Engineer: The target is a lipocalin-like domain-containing protein from Planctomycetia.

Target sequence: MKTFALAAISAACLLQSAARADDKIDLAGKYTLVAGKKNGADVDETAKKATYTATEDKFTIAGGDVKFVMKYRLDTAVTPATIDMEIVEGPDGTKGSKALGIVELKDGTLKLAYSVEKDKRAKDFEGKSGYFFELKKEKAK

Starting minibinder: GLSPAERRLRARLIRQLAAIFRAFMLDLDNFFLLSRVVRAVRRLRRDGPTPHAVAEVARIRADFRREMRRDRRKAAAA

Backbone model:
């Protein structure tokens, strides 16, 4: 039962990727937080002081003395695109922890929704459960 | 260095602080509190469970409980 569903998804992703170059999402860059929600409540202004940096394969969130470095993978064959993050560097007890979500990057605005609960993925950008952040991409120098 | 009792106390305090990291994992709203936790762990590792370090853990845990209550109230009002 599980094996056949996985194989079908993989085949569809390969075909779609070959057909649609303009659906590529390039997260690379630096971002600042514009707005966000945590479990249905607006985040406050102190969250806007964190910095967000993405490379081709890493996403880093840093503020004060705290740093989380995640490896990430995107699946752009679905809408909204999914993002799977795993902490590879972070405070004690966090390495190896996963956050699963969805992303949309449009006109320099990154919408990122994710859950830190085991095996749970954020389903929308409303932030009623889990985290939703709207991030603005900083201009390159 | 540390006595066996001090090593056990340090380990307990670090476990209590690690629970805060997990509860606020990737929580951008709590970066100031998380920064205090990072510094408290560093101090415990460097100096052991001095009275100052123990008191700071207690303050952090009180602030953590306050933030958890605040988050529950905001979520209920949303």
């Amino acid at each position: 039962m599980k094996t056949f569903a996985l194989a079908a998804i993989s085949a569809a992703c390969l075909l779609q990727s070959a057909a649609r170059a303009d659906d590529k999402i390039d997260l690379a860059g630096k971002y600042t937080l514009v707005a966000g929600k945590k479990n249905g409540a607006d985040v406050d202004e102190t969250a806007k002081k964190a910095t967000y940096t993405a490379t081709e394969d890493k996403f880093t969130i840093a503020g004060g003395d705290v740093k989380f470095v995640m490896k990430y993978r995107l699946d752009t064959a679905v809408t909204p695109a999914t993002i799977d993050m795993e902490i590879v560097e972070g405070p004690d007890g966090t390495k190896g922890s996963k956050a699963l979500g969805i992303v949309e990057l449009k006109d320099g605005t990154l919408k990122l929704a994710y859950s830190v609960e085991k095996d749970k993925r954020a389903k929308d950008f409303e932030g009623k459960s889990g985290y939703f952040f709207e991030l603005k991409k900083e201009k390159a120098k | 260095g540390l006595s066996p009792a001090e090593r056990r106390l340090r380990a307990r305090l670090i476990r209590q602080l690690a629970a805060i990291f997990r509860a606020f994992m990737l929580d951008l709203d709590n970066f100031f509190l998380l920064s205090r936790v990072v510094r408290a762990v560093r101090r415990l590792r460097r100096d052991g469970p001095t009275p100052h370090a123990v008191a700071e853990v207690a303050r952090i845990r009180a602030d953590f409980r306050r933030e958890m209550r605040r988050d529950r109230r905001k979520a209920a009002a949303a």

Analyst: All structures and binding effects here come from computed models of the complex, not from measurements.

Engineer: Would L26F with R70K count as affinity-maturing for the binder?

Analyst: No, predicted affinity erodes. Binder L26 sits against target F68, M70, I87 and Y114, while R70 has no steady partner. The mutant cannot be placed reliably, so its contacts explain nothing.

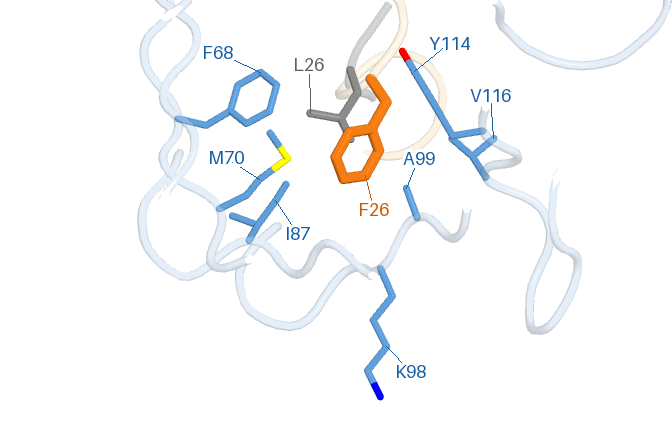
L26F is shown with the old side chain gray, the new one orange and target residues, including F68, M70 and Y114, blue. These views use one predicted model apiece and draw its polar contacts as dashes; some don't hold up in repeat predictions, and the text doesn't count them.

Engineer: Will F32P let the binder engage the target more strongly?

Analyst: Yes, far more strongly in the prediction, and it becomes the baseline. Both side chains touch target T46, so contacts don't explain the gain. Proline may stiffen the start of the binder's second helix.

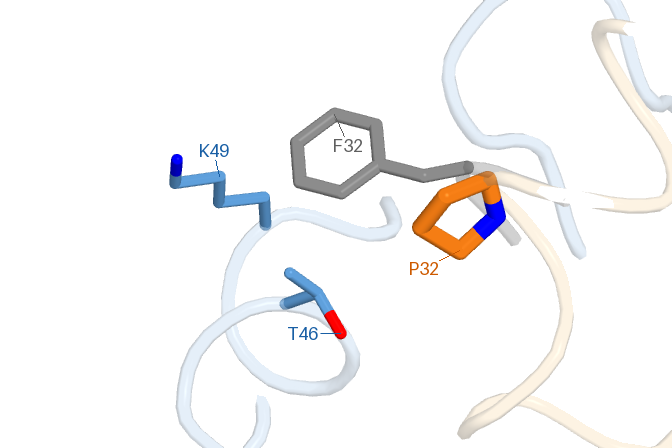
F32P is shown with target T46 and K49.

Engineer: Does M25Y with D27E reduce binding?

Analyst: Yes, predicted binding drops sharply. In the binder's loop, Y25 adds hydrogen bonds to the target backbone at K98 and V116, and E27 keeps the salt bridge to target K38. But binder D29 loses target V43 and D44, suggesting that the larger residues displace the loop.

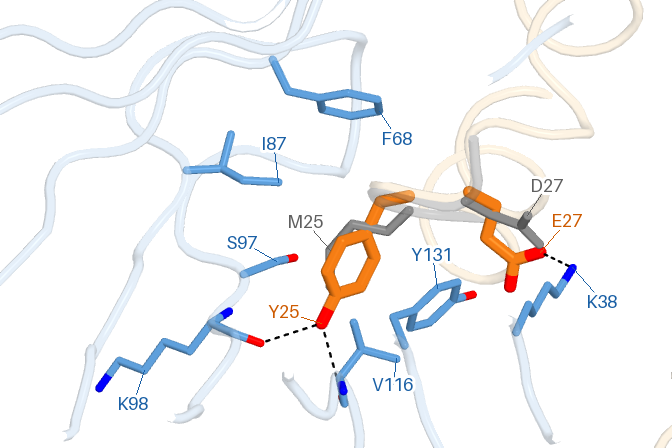
M25Y and D27E are shown with target residues including K38, K98, V116 and Y131.

Engineer: Is R22Y likely to make the binder stickier?

Analyst: No, it is predicted to be much less sticky. R22, in the binder's first helix, rests on target G93, whereas tyrosine only grazes G93, T94 and S97. A rigid ring may fit poorly there.

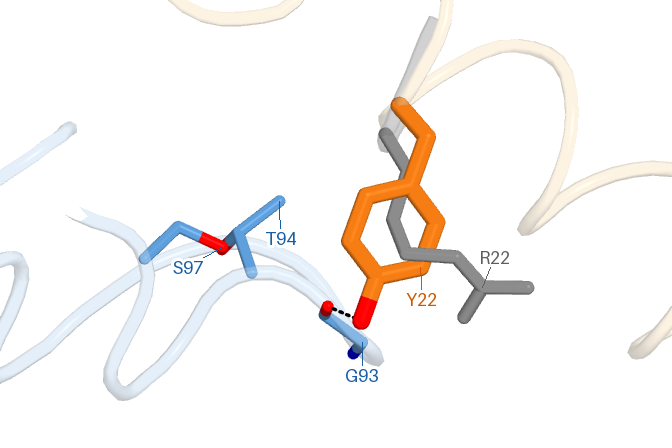
R22Y is shown with target G93, T94 and S97.

Engineer: How would S35H change the interaction?

Analyst: It would weaken it greatly, by prediction. Binder S35 hydrogen-bonds to the backbone of target D65. Histidine keeps that bond and adds one to target G63, so the contacts alone don't explain the loss.

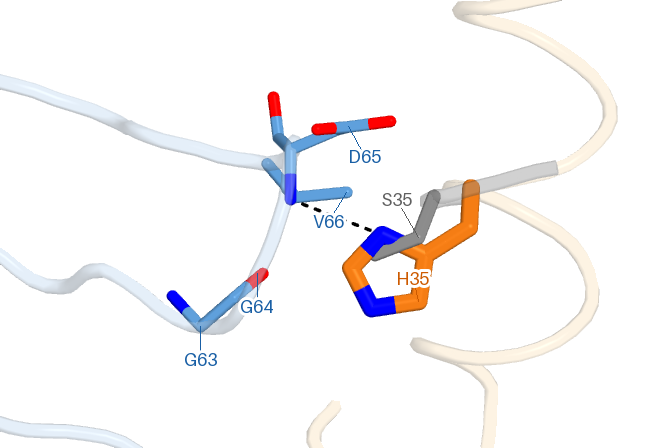
S35H is shown with target G63, G64, D65 and V66.

Engineer: How does A18R compare with the baseline in affinity?

Analyst: Its predicted affinity falls short. Both residues touch target D92 from the first helix, but arginine forms no salt bridge, so it may add bulk without reward.

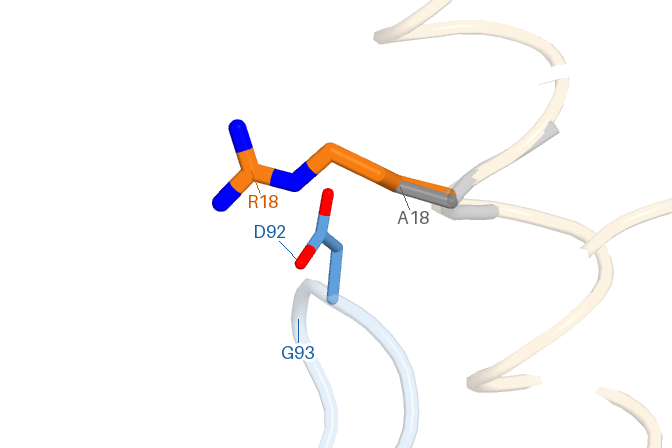
A18R is shown with target D92 and G93.

Engineer: Would D27F with F31M mature affinity?

Analyst: No, computed affinity erodes badly. Binder position 27 trades its salt bridge with target K38 for contact with F133. M31 loses target A50, I61, A62, V66 and F68, which the original ring covers. Either loss could be responsible.

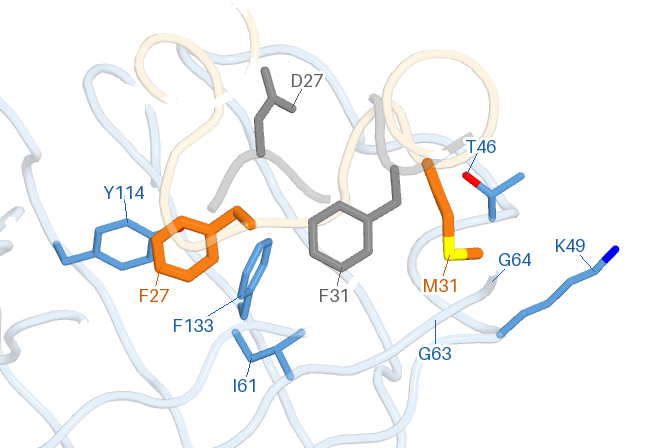
D27F and F31M are shown with target residues including T46, G63 and F133.

Engineer: Will A18L with F31Y make the binder engage more strongly?

Analyst: No, far less strongly, according to the prediction. Binder A18 touches target D92, and F31 occupies a largely nonpolar patch where a hydroxyl might be unwelcome. Without a reliable model of the mutant complex, that remains a guess.

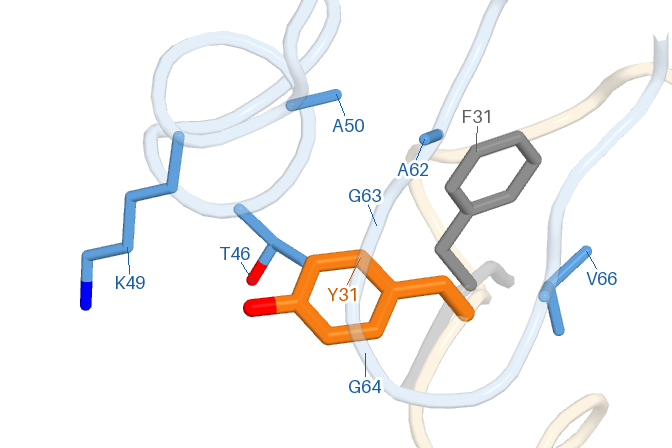
F31Y is shown with target residues including A50, A62 and V66.

Engineer: Does S35K reduce binding?

Analyst: Yes, modelled binding falls steeply. Lysine touches target D65 and V66, but loses serine's backbone hydrogen bond and makes no salt bridge. Considering histidine too, this site seems to prefer a small residue.

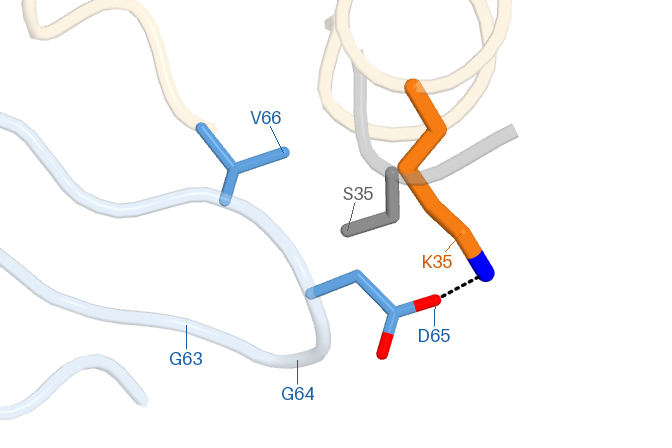
S35K is shown with target G63, G64, D65 and V66.

Engineer: Is F21S likely to make the binder stickier?

Analyst: Yes, much stickier by prediction, and it joins F32P in the baseline. Phenylalanine in the first helix presses on target P91 and D92, which serine only brushes. Binder M25 gains target F68, D29 gains contact with target D44, and V38 reaches target P91. Removing a ring beside an acidic residue may let the binder settle better.

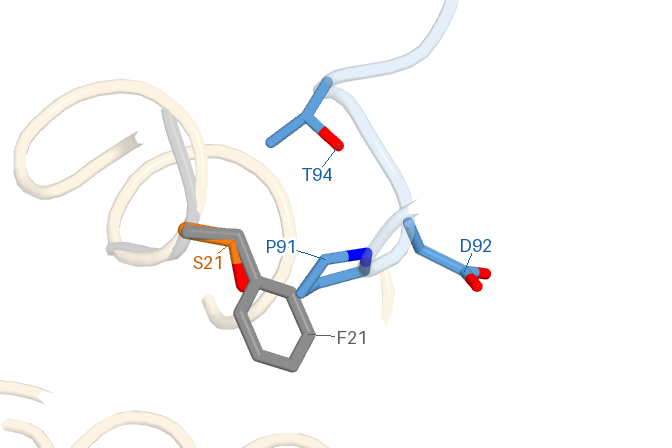
F21S is shown with target P91, D92 and T94.

Engineer: How would L26P with F31G change the interaction?

Analyst: It is predicted to weaken severely. Binder P26 keeps most of leucine's contacts, but glycine gives up nearly all of the ring's. Binder L28 shifts from target A47, Y52 and F133 toward A62 and V66, perhaps into the vacated space.

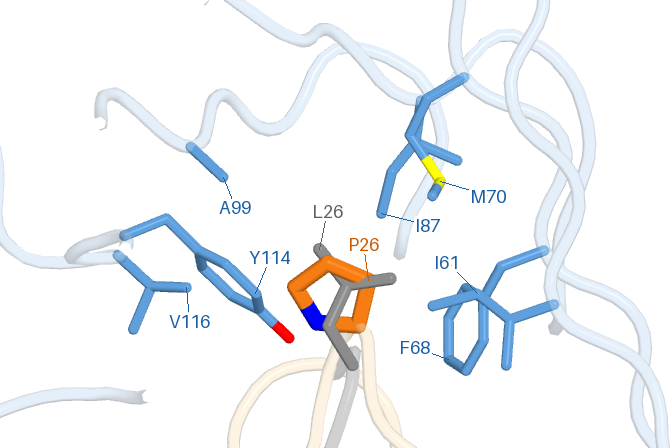
L26P is shown with target residues including F68, M70, I87 and Y114.

Engineer: How does L28K with L34F compare with the baseline?

Analyst: It falls far short in predicted affinity. Binder K28 keeps leucine's neighbors, target A47, Y52, I61 and F133, and hydrogen-bonds to Y114. Binder F34 adds target P91 to V66 and F68. Burying lysine's charge is a plausible cost, though the mutations aren't separated.

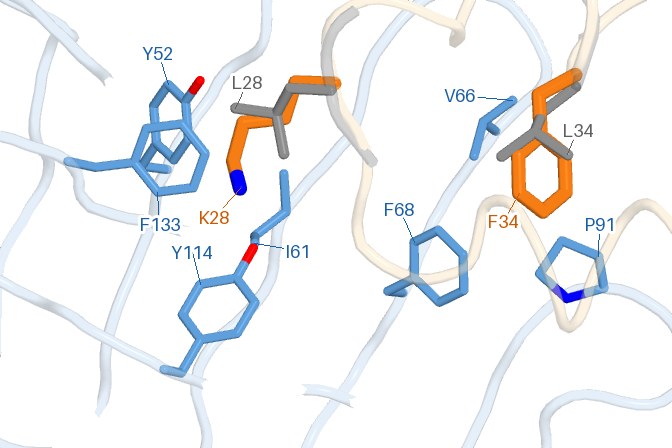
L28K and L34F are shown with target residues including Y52, V66, P91 and Y114.

Engineer: Would L26F alone be affinity-maturing?

Analyst: No, predicted affinity erodes heavily. The residue keeps its backbone hydrogen bond to target Y114 but leaves F68 and V116 for I87, K98 and A99. Binder M25 also loses target V116. The pocket seems better shaped for leucine.

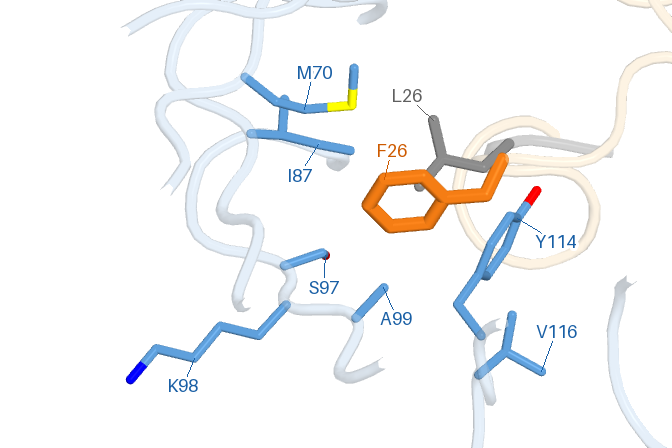
L26F is shown with target residues including M70, I87, A99 and Y114.

Engineer: Will L26Q with D29E give stronger engagement?

Analyst: No, weaker engagement is predicted. Binder E29 gains a salt bridge to target K38, but Q26 loses target F68 and V116. A polar amide probably suits that hydrophobic pocket poorly, although either mutation could contribute.

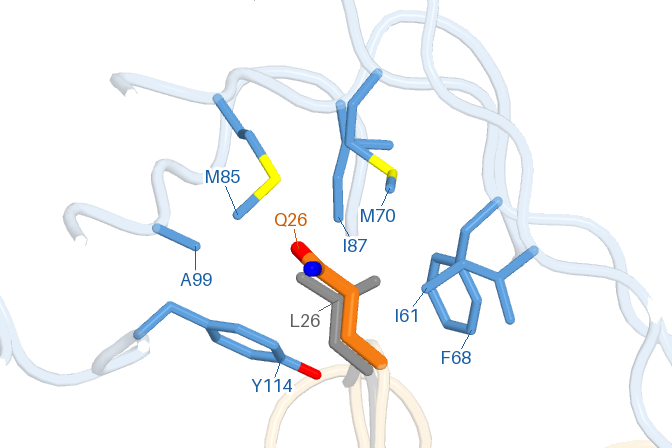
L26Q is shown with target residues including F68, M70 and Y114.

Engineer: Does D71E reduce binding?

Analyst: No, predicted binding holds, and the baseline keeps aspartate. Either acid reaches from the third helix to form a salt bridge with target K38, so the extra length seems unimportant.

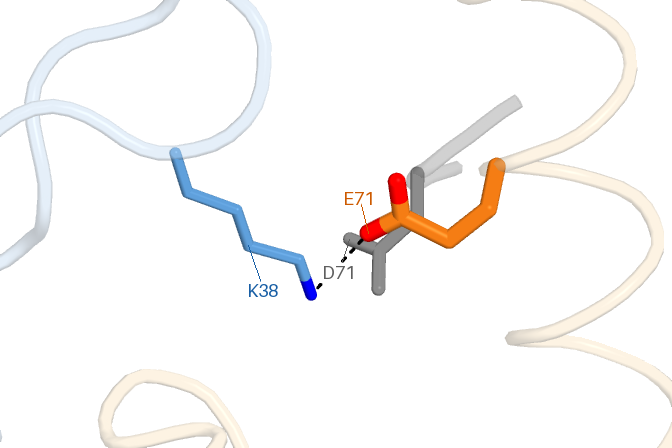
D71E is shown with target K38.

Engineer: Is R45H likely to make the binder stickier?

Analyst: No, predicted binding is about unchanged, and arginine stays. Histidine loses the second helix's salt bridge to target D92 and hardly reaches that residue, suggesting the bridge contributes little.

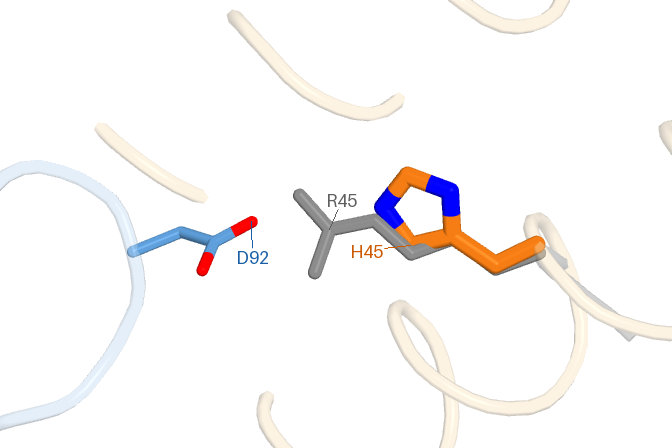
R45H is shown with target D92.

Engineer: How would S35E with K74G change the interaction?

Analyst: It would weaken it, in the model. Binder E35 keeps the backbone hydrogen bond but brings its negative charge near target D65, probably causing repulsion. G74 loses a faint contact with target A41 and may also loosen the third helix.

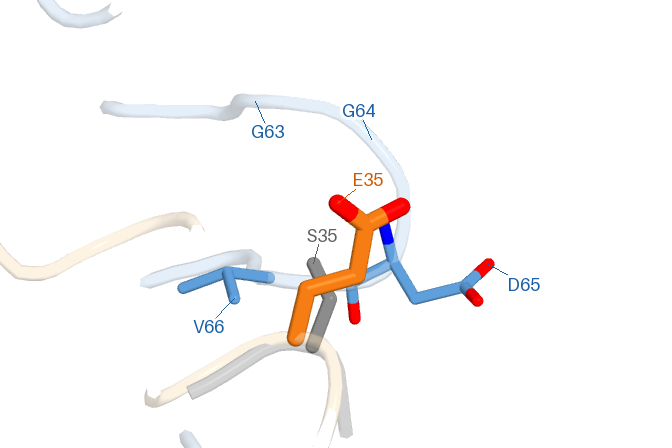
S35E is shown with target G63, G64, D65 and V66.

Engineer: How does R22K with L28P compare with the baseline?

Analyst: It outperforms it in predicted affinity, and both mutations carry forward. Binder K22 only skims target G93, T94 and S97. P28 keeps target A47, Y52 and F133 but loses I61. Binder D29 gains a hydrogen bond to the backbone of target A47, and F31 regains target A50. Proline may hold the loop in a useful shape, but neither mutation can be credited alone.

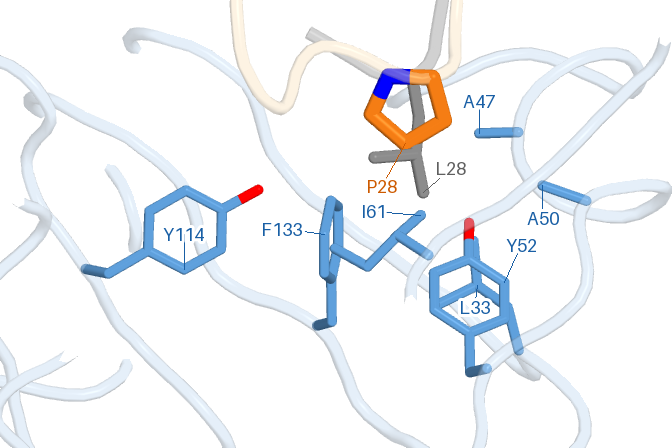
L28P is shown with target residues including A47, Y52 and F133.

Engineer: Would K22I mature affinity?

Analyst: No, predicted affinity stays flat, so lysine remains. Isoleucine rests on target G93 where lysine only skims it, suggesting this position needs no positive charge.

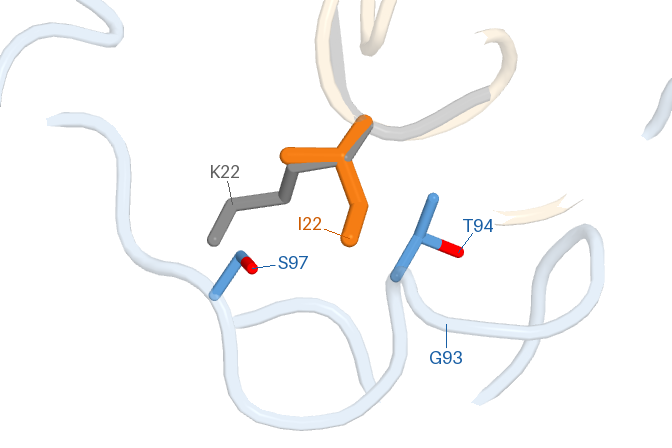
K22I is shown with target G93, T94 and S97.

Engineer: Which design is best overall?

Analyst: The one carrying F21S, R22K, L28P and F32P. Its predicted binding is far better than the start's, and its interface is modelled with confidence.

Its sequence: GLSPAERRLRARLIRQLAAISKAFMLDPDNFPLLSRVVRAVRRLRRDGPTPHAVAEVARIRADFRREMRRDRRKAAAA

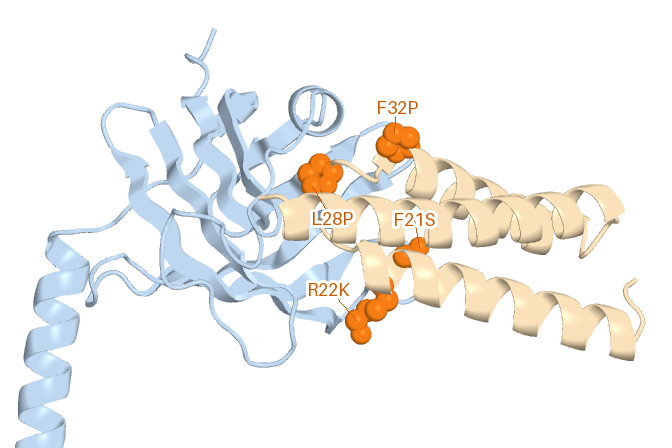
The final complex is shown with the target pale blue, the binder pale orange and side chains that differ from the start as orange spheres.

Engineer: What does this target want from a binder?

Analyst: The predictions favor an interface carried by the binder's loop and the start of its second helix. Nonpolar M25 and L26 cover target F68, I87 and V116, and the F31 ring covers target I61 and V66. Around them, binder D27 and an acid at 71 pair with target K38, while D29 and a small S35 hydrogen-bond to the target backbone. They also favor serine at binder position 21, proline at 32 and, at least alongside K22, proline at 28.

They disfavor rings at binder positions 22 and 26, arginine at 18 and larger residues at 35. Replacing F31 or D27, enlarging M25 or putting a charge at 28 also looks costly, though that evidence comes only from paired mutations. Extra contacts alone do not ensure better predicted binding.